# Designing a minibinder against a Brachyspira lipocalin-like domain-containing protein

Target, a lipocalin-like domain-containing protein from Brachyspira: MKKKLMSILFLTAILFVSCSNENKTGPSSNNNNDLKYSGSWTFTNTPNYKGGVLTINKDGSCIINNKKAESFTKNSENNYVIVFKENLVQDYVTAVITLTLDITFDTENSGTVKINEKAVSEDGTELHNADVNEIITKNI

Starting binder: SEELEEARREALAAVLRAAIEYERERRRGPRRARRAKYSAEQLDEMFRLAFGAYPSGLDPEPVLRLL

Predicted complex (target, then binder):
Amino acid sequence: MKKKLMSILFLTAILFVSCSNENKTGPSSNNNNDLKYSGSWTFTNTPNYKGGVLTINKDGSCIINNKKAESFTKNSENNYVIVFKENLVQDYVTAVITLTLDITFDTENSGTVKINEKAVSEDGTELHNADVNEIITKNI
Amino acid sequence: SEELEEARREALAAVLRAAIEYERERRRGPRRARRAKYSAEQLDEMFRLAFGAYPSGLDPEPVLRLL
């Protein structure tokens, strides 16, 4: 019992620091020299995504169609995971829309993307969960 | 543009509403899902179109026509 109280305090402190950083709307404070694959990328493979543009900035911020990513993670030199999340409140519907991009860069100018599309209603019902395989190519 | 973004949100909300209704009917019994306006396959296609419009900025009109 007492050991779990100490563990909870440690975890709580870590989580609070993370939450504080997420409230910032400005540029990331990360060192941007580590992002080899920063730049502008176009989806090229599927009819529904083709022509869409992903921007990866050197500070780790990411943008699709003027929408800012909720998170960016560099898992390895050649693997980035980017999450776009939207709390949709429209026409008496409330849901969480999540688009997750798991990118493996194959060259400096190309990558494969595992895309997950997820929609969850306010009461926690999963309304959509689908995977899409895409390809991105770097814009000049 | 603001107009395309609003159209995207409207299309997505309409697909979400239809999916919520499908789930309500399905939960009432296996034969009740047939009473929903759209099949699970139709809803899946509508979602895929709505999600694809997110990064591409494509016109959501095809999704709206399915509704």
């Amino acid at each position: 019992m007492k050991k779990k109280l100490m563990s909870i305090l440690f975890l709580t402190a870590i989580l609070f620091v993370s939450c504080s950083n997420e409230n910032k709307t400005g540029p990331s404070s990360n060192n941007n020299n580590d992002l080899k694959y920063s730049g502008s990328w176009t989806f090229t493979n599927t009819p529904n995504y083709k022509g869409g543009v992903l921007t990866i900035n050197k500070d780790g911020s990411c943008i699709i169609n003027n929408k800012k990513a909720e998170s960016f993670t560099k898992n390895s030199e050649n693997n980035y995971v980017i999450v776009f999340k939207e709390n949709l409140v429209q026409d008496y519907v409330t849901a969480v829309i999540t688009l997750t991009l798991d990118i493996t860069f194959d060259t400096e100018n190309s990558g494969t993307v595992k895309i997950n599309e997820k929609a969850v209603s306010e009461d926690g019902t999963e309304l959509h969960n689908a995977d899409v395989n895409e390809i991105i190519t770097k814009n000049i | 543009s603001e107009e395309l973004e609003e159209a995207r949100r409207e299309a997505l909300a309409a697909v979400l509403r239809a999916a919520i209704e499908y789930e309500r009917e399905r939960r009432r019994g296996p034969r009740r899902a047939r009473r929903a306006k759209y099949s699970a396959e139709q809803l899946d296609e509508m979602f895929r179109l709505a999600f694809g419009a997110y990064p591409s900025g494509l016109d959501p009109e095809p999704v709206l026509r399915l509704l």

All structures and outcomes here are computed predictions, with no affinity measurements behind them.

## Helix 1 and the target's strands

Step 1, L12M, was predicted to boost binding and became the parent. Like the leucine before it, Met12 in helix 1 packed against the target's Leu88 and Ile97. The pose shifted, bringing binder Arg9 onto target Gln90 and separating binder Arg8 from its salt-bridge partner, target Glu86. Flexible methionine may have settled better against this hydrophobic patch.

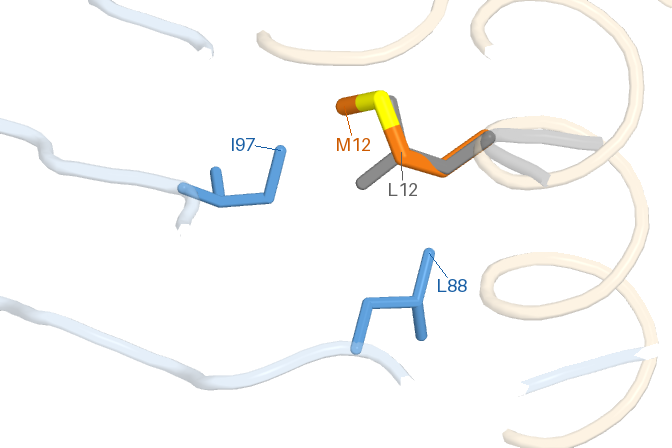
L12M beside target Leu88 and Ile97, with the old side chain gray, the new one orange and target residues blue. Each close-up shows one of several predicted models, with close polar atoms joined by dashes; the text counts only contacts that most of the models share.

In step 2, I20V left predicted binding about the same, and the parent stayed. Valine still reached target Leu127 from helix 1, so the extra carbon of isoleucine seemed dispensable.

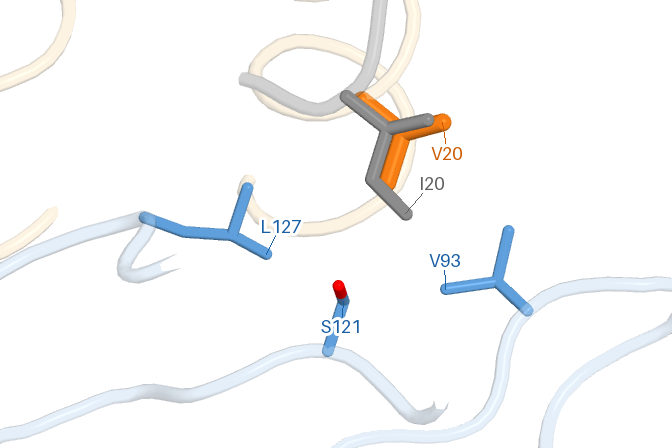
I20V with target Val93, Ser121 and Leu127.

## Helix 2, the following loop and the far end of helix 1

Step 3, F51W+L58F, was expected to hurt binding and was dropped. In helix 2, Phe51 had packed against target Ile97, Glu117, Lys118 and His128; tryptophan kept only Ile97. In the loop, Phe58 lost the contact Leu58 had made with target Asn48. The larger rings may have fitted poorly, but neither mutation could be blamed alone.

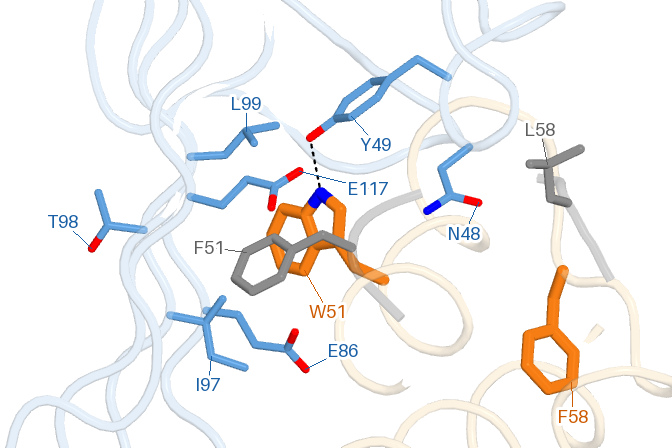
F51W+L58F with nearby target residues, including Asn48, Ile97 and Glu117.

E23G, in step 4, was predicted to diminish binding sharply and was rejected. Binder Glu23 had rested on target Thr125. Glycine lost that contact, the pose moved, and binder Arg27 lost its hydrogen bond to the same threonine. Because glycine favors flexibility, a destabilized helix 1 may have mattered more than the contacts themselves.

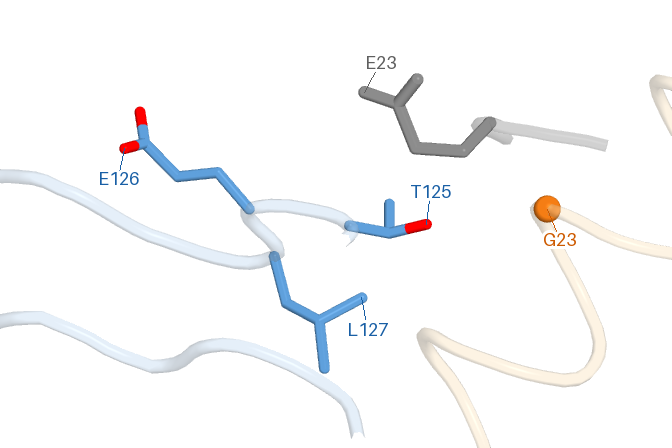
E23G with target Thr125, Glu126 and Leu127.

Step 5 tried S56Y, with no appreciable change in predicted binding, so the parent remained. Ser56 in the binder's loop had touched only target Tyr49, whereas tyrosine also reached Phe43, Ile64 and Leu99. However, the pose shifted, and binder Tyr54 and Leu58 lost contacts with target Lys67 and Asn48, respectively. Those losses may have offset the added hydrophobic packing.

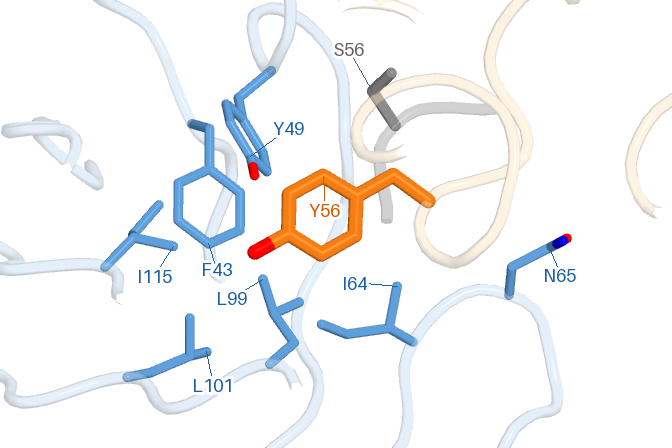
S56Y among target residues including Phe43, Tyr49, Ile64 and Leu99.

## The polar edges of helix 1

Step 6, I20Q, was expected neither to help nor to hurt and was not kept. Glutamine packed on target Leu127 as isoleucine and valine had, suggesting that this contact did not require a strictly hydrophobic side chain.

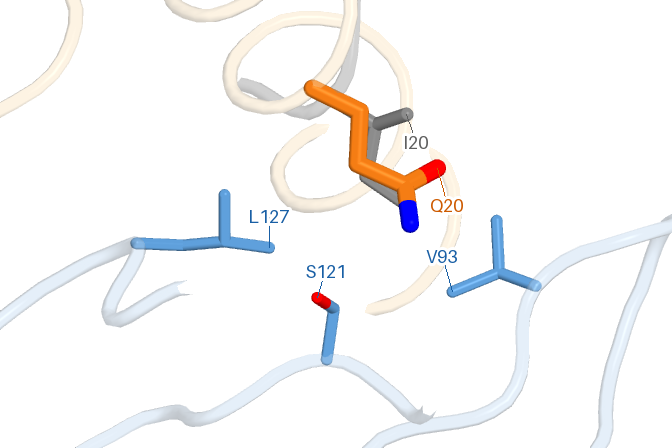
I20Q with target Val93, Ser121 and Leu127.

Predicted binding also held steady in step 7, R27A, and the parent was retained. Alanine gave up both the salt bridge to target Asp123 and the hydrogen bond to Thr125. Such polar pairs often contribute little at an interface edge, where water competes for them.

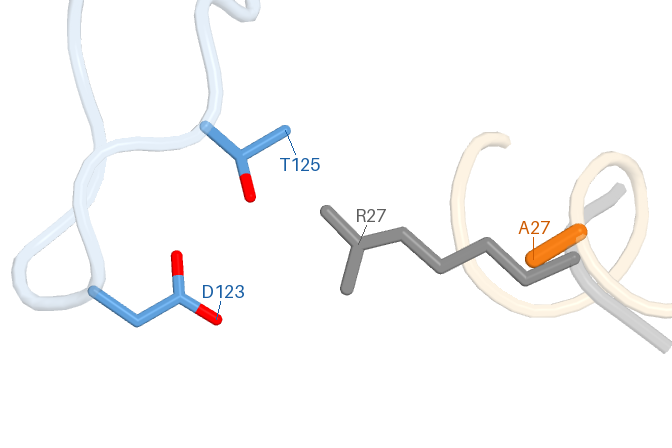
R27A with target Asp123 and Thr125.

Step 8, E10H, made no clear difference to predicted binding and was set aside. Binder Glu10 had only grazed target Gln90, while histidine hydrogen-bonded to Gln90 and Asp91. Yet the shifted pose put binder Glu5 near target Glu86 and binder Arg8 near target Lys67, and these like charges may have cancelled any gain.

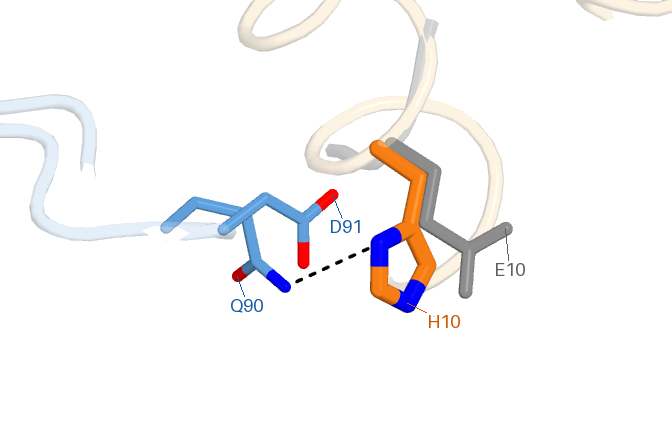
E10H with target Gln90 and Asp91.

## Helix 2 and its surroundings

Step 9, S39T+G52A, was expected to help binding, and both mutations entered the parent. Binder position 39, in a loop, made no steady target contact before or after. In helix 2, Ala52 packed against target Asn48 and Tyr49, where glycine had merely brushed Asn48. A methyl group that added packing and steadied the helix was a plausible cause, although G52A was never tested alone.

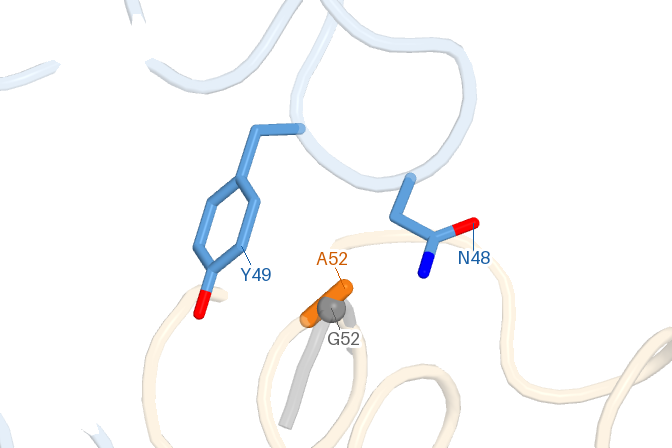
G52A with target Asn48 and Tyr49.

For step 10, L16Y+F51Y, the prediction was greatly diminished binding, and the pair was discarded. In helix 1, Leu16 had covered target Leu88, Val93, Ala95 and Ile97; tyrosine kept only Ala95 of these and reached toward Ala119 and Leu127. Binder Tyr51 retained much of the phenylalanine's packing and hydrogen-bonded to the backbone of target Lys118 and Ala119. Lost aliphatic packing or the cost of burying hydroxyl groups could have outweighed those bonds, but the two mutations' effects were not separated.

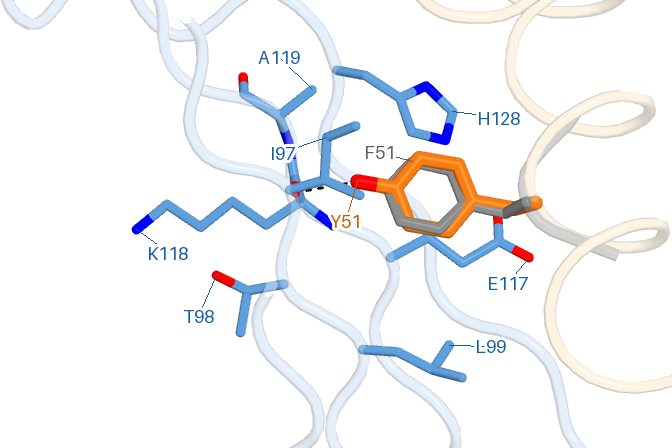
F51Y among target residues including Ile97, Lys118, Ala119 and His128.

Step 11, L49Q, was predicted to diminish binding and was not carried forward. Both side chains at this helix 2 position made only glancing contact with target Asn48, so the contacts did not explain the result. The pose shifted, perhaps because leucine had supported the binder's own fold.

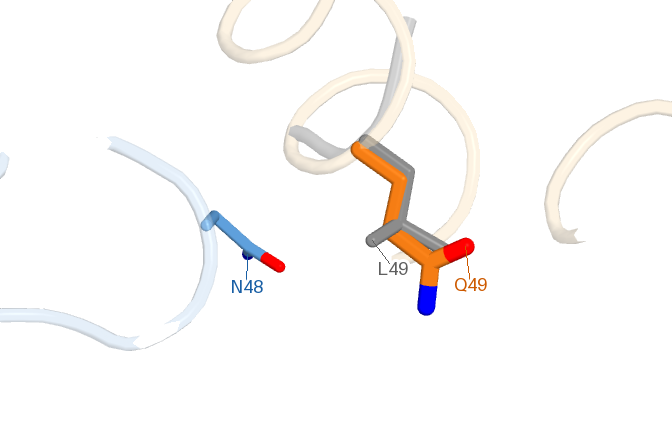
L49Q with target Asn48.

## The binder's loop and the flanking helices

S56M, in step 12, was predicted to boost binding and gave the next parent. Methionine kept serine's contact with target Tyr49 and added target Phe43, Gly52 and Ile64. Tyrosine had reached much the same hydrophobic patch without benefit, but the slimmer, more flexible methionine apparently filled it without dislodging neighboring loop residues.

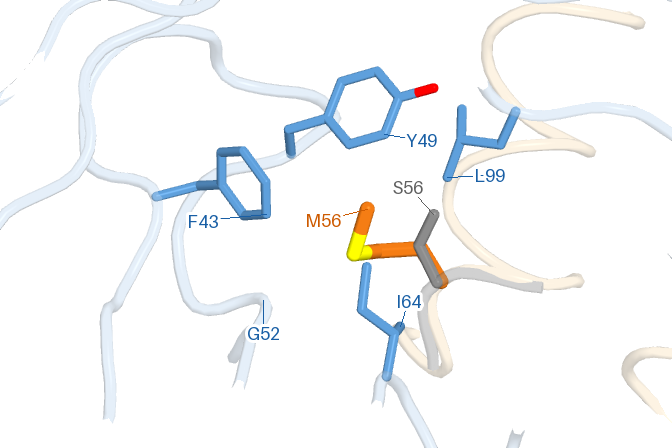
S56M among target Phe43, Tyr49, Gly52, Ile64 and Leu99.

Step 13, R9E+P55I, had an essentially neutral predicted effect, leaving the parent in place. Binder Arg9 had packed on target Leu88 and hydrogen-bonded to Gln90 and the Val89 backbone; glutamate made only faint contact. In the loop, Ile55 lost proline's backbone hydrogen bond to target Asn65, but added Ile97 to its packing on Lys67 and Leu99. Gains and losses may have balanced.

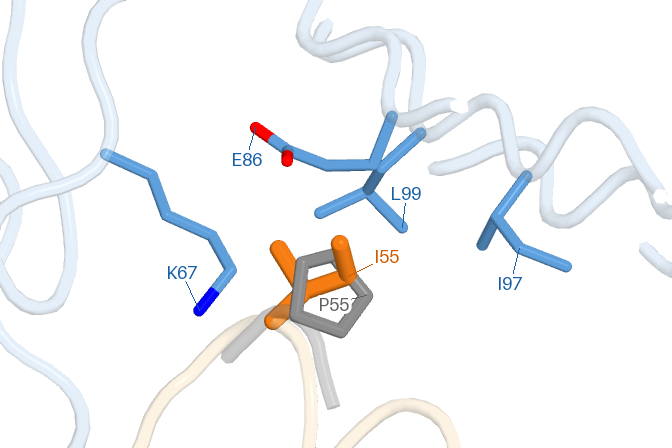
P55I with target Lys67, Glu86, Ile97 and Leu99.

With E5M+F47L in step 14, expected binding hardly moved, and neither mutation was adopted. In helix 1, Met5 replaced a salt bridge to target Lys67 and a hydrogen bond to Asn65 with simple packing on Lys67. In helix 2, Leu47 kept target His128 but lost Ala119 and Leu127. Binder Phe51 picked up Ala119 and binder Arg48 bonded to the backbone of target Asp131, possibly compensating.

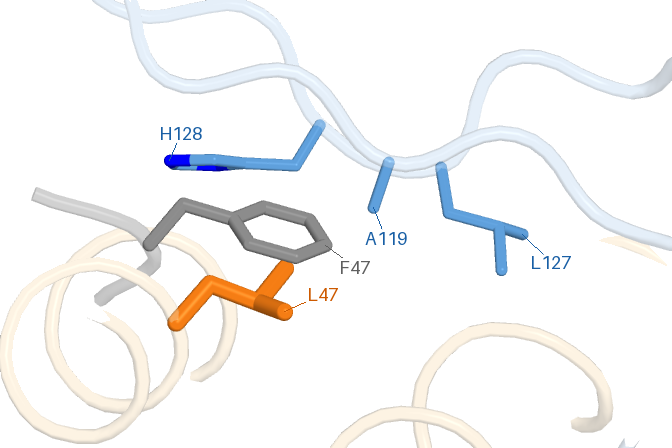
F47L with target Ala119, Leu127 and His128.

Step 15, E6F, was likewise predicted to leave binding unchanged and was passed over. Binder Glu6 had hydrogen-bonded to target Gln90, which phenylalanine scarcely touched. Binder Glu10 took over that bond, suggesting that Gln90 could use either neighbor on helix 1.

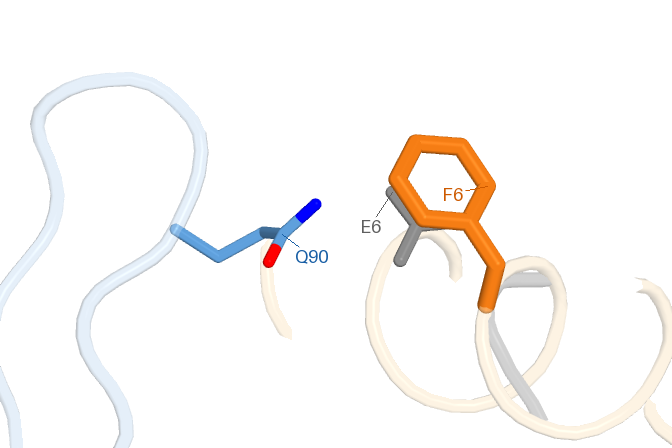
E6F with target Gln90.

In step 16, G57L was expected to hurt binding badly and was rejected. The loop glycine had hardly touched target Asn65, and leucine packed on both Asn65 and Asn66. However, binder Pro55 lost its backbone hydrogen bond to Asn65 and its packing on Lys67, while binder Leu58 left target Gly52. Glycine probably allowed a backbone shape or close approach that leucine could not.

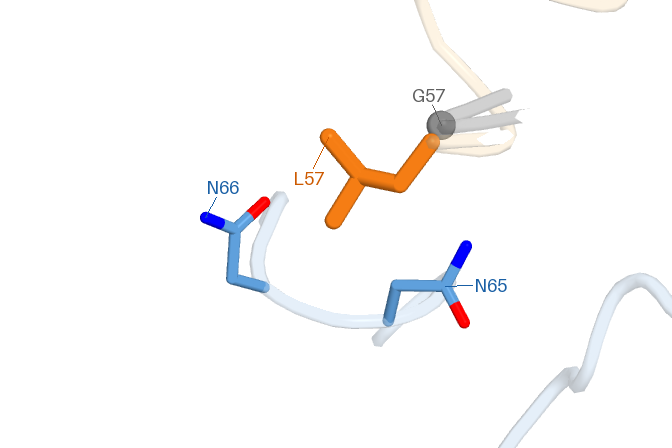
G57L with target Asn65 and Asn66.

Step 17, M56T, was predicted to diminish binding, so methionine stayed. Threonine, like the original serine, reached only target Tyr49, abandoning target Phe43, Gly52 and Ile64. This supported the inference that short polar side chains left the hydrophobic patch underfilled.

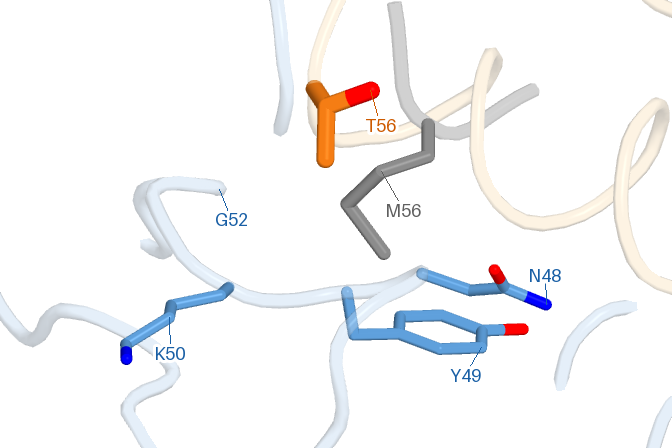
M56T, with the old binder laid onto the new pose, near target Asn48, Tyr49, Lys50 and Gly52.

Step 18, E23D, brought no real change in predicted binding and was not retained. The shorter aspartate nearly lost contact with target Thr125 at no evident cost. Together with the tolerated R27A, this suggested that E23G had failed through its effect on the helix rather than through lost Thr125 contacts.

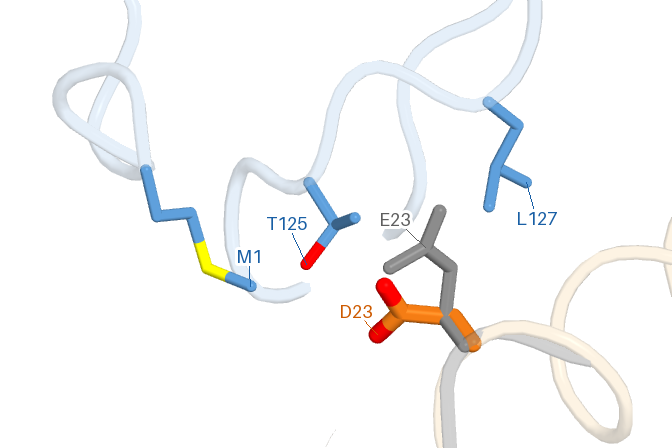
E23D with target Met1, Thr125 and Leu127.

## What the target wants from a binder

The best design came from step 12 and carried L12M+S39T+G52A+S56M. It was predicted to bind far better than the starting binder, with a confidently modelled interface.

Final binder: SEELEEARREAMAAVLRAAIEYERERRRGPRRARRAKYTAEQLDEMFRLAFAAYPMGLDPEPVLRLL

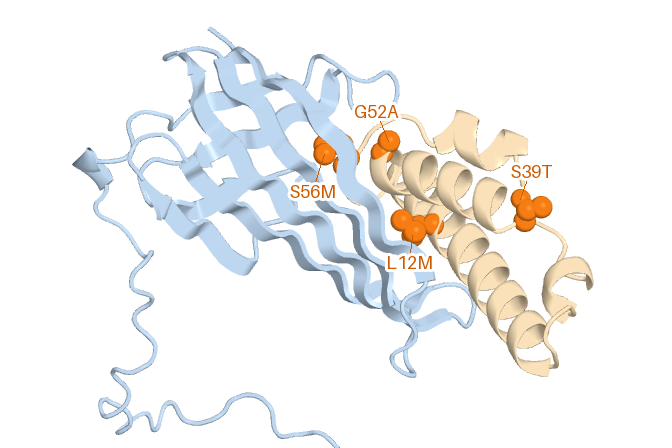
The final complex, with the target pale blue, the binder pale orange and side chains that differ from the start as orange spheres.

The predictions favored close hydrophobic packing by side chains of the appropriate shape. On the binder, Met12 and Leu16 covered the target strands around Leu88, Val93, Ala95 and Ile97, while Phe51 lay against Ile97, Glu117, Lys118 and His128. Binder position 56 did best with a long, flexible, nonpolar side chain reaching target Phe43, Tyr49 and Ile64. Binder Ala52, beside target Asn48, was favored in combination with Thr39.

The predictions argued against glycine at binder position 23, leucine in place of Gly57, glutamine in place of Leu49, and short polar residues at 56. Larger aromatics at 51 also fared poorly, though only tested alongside aromatics at 16 or 58. Binder positions 6, 10, 20 and 27 tolerated the substitutions tried, and additional hydrogen bonds or contacts did not by themselves ensure better predicted binding.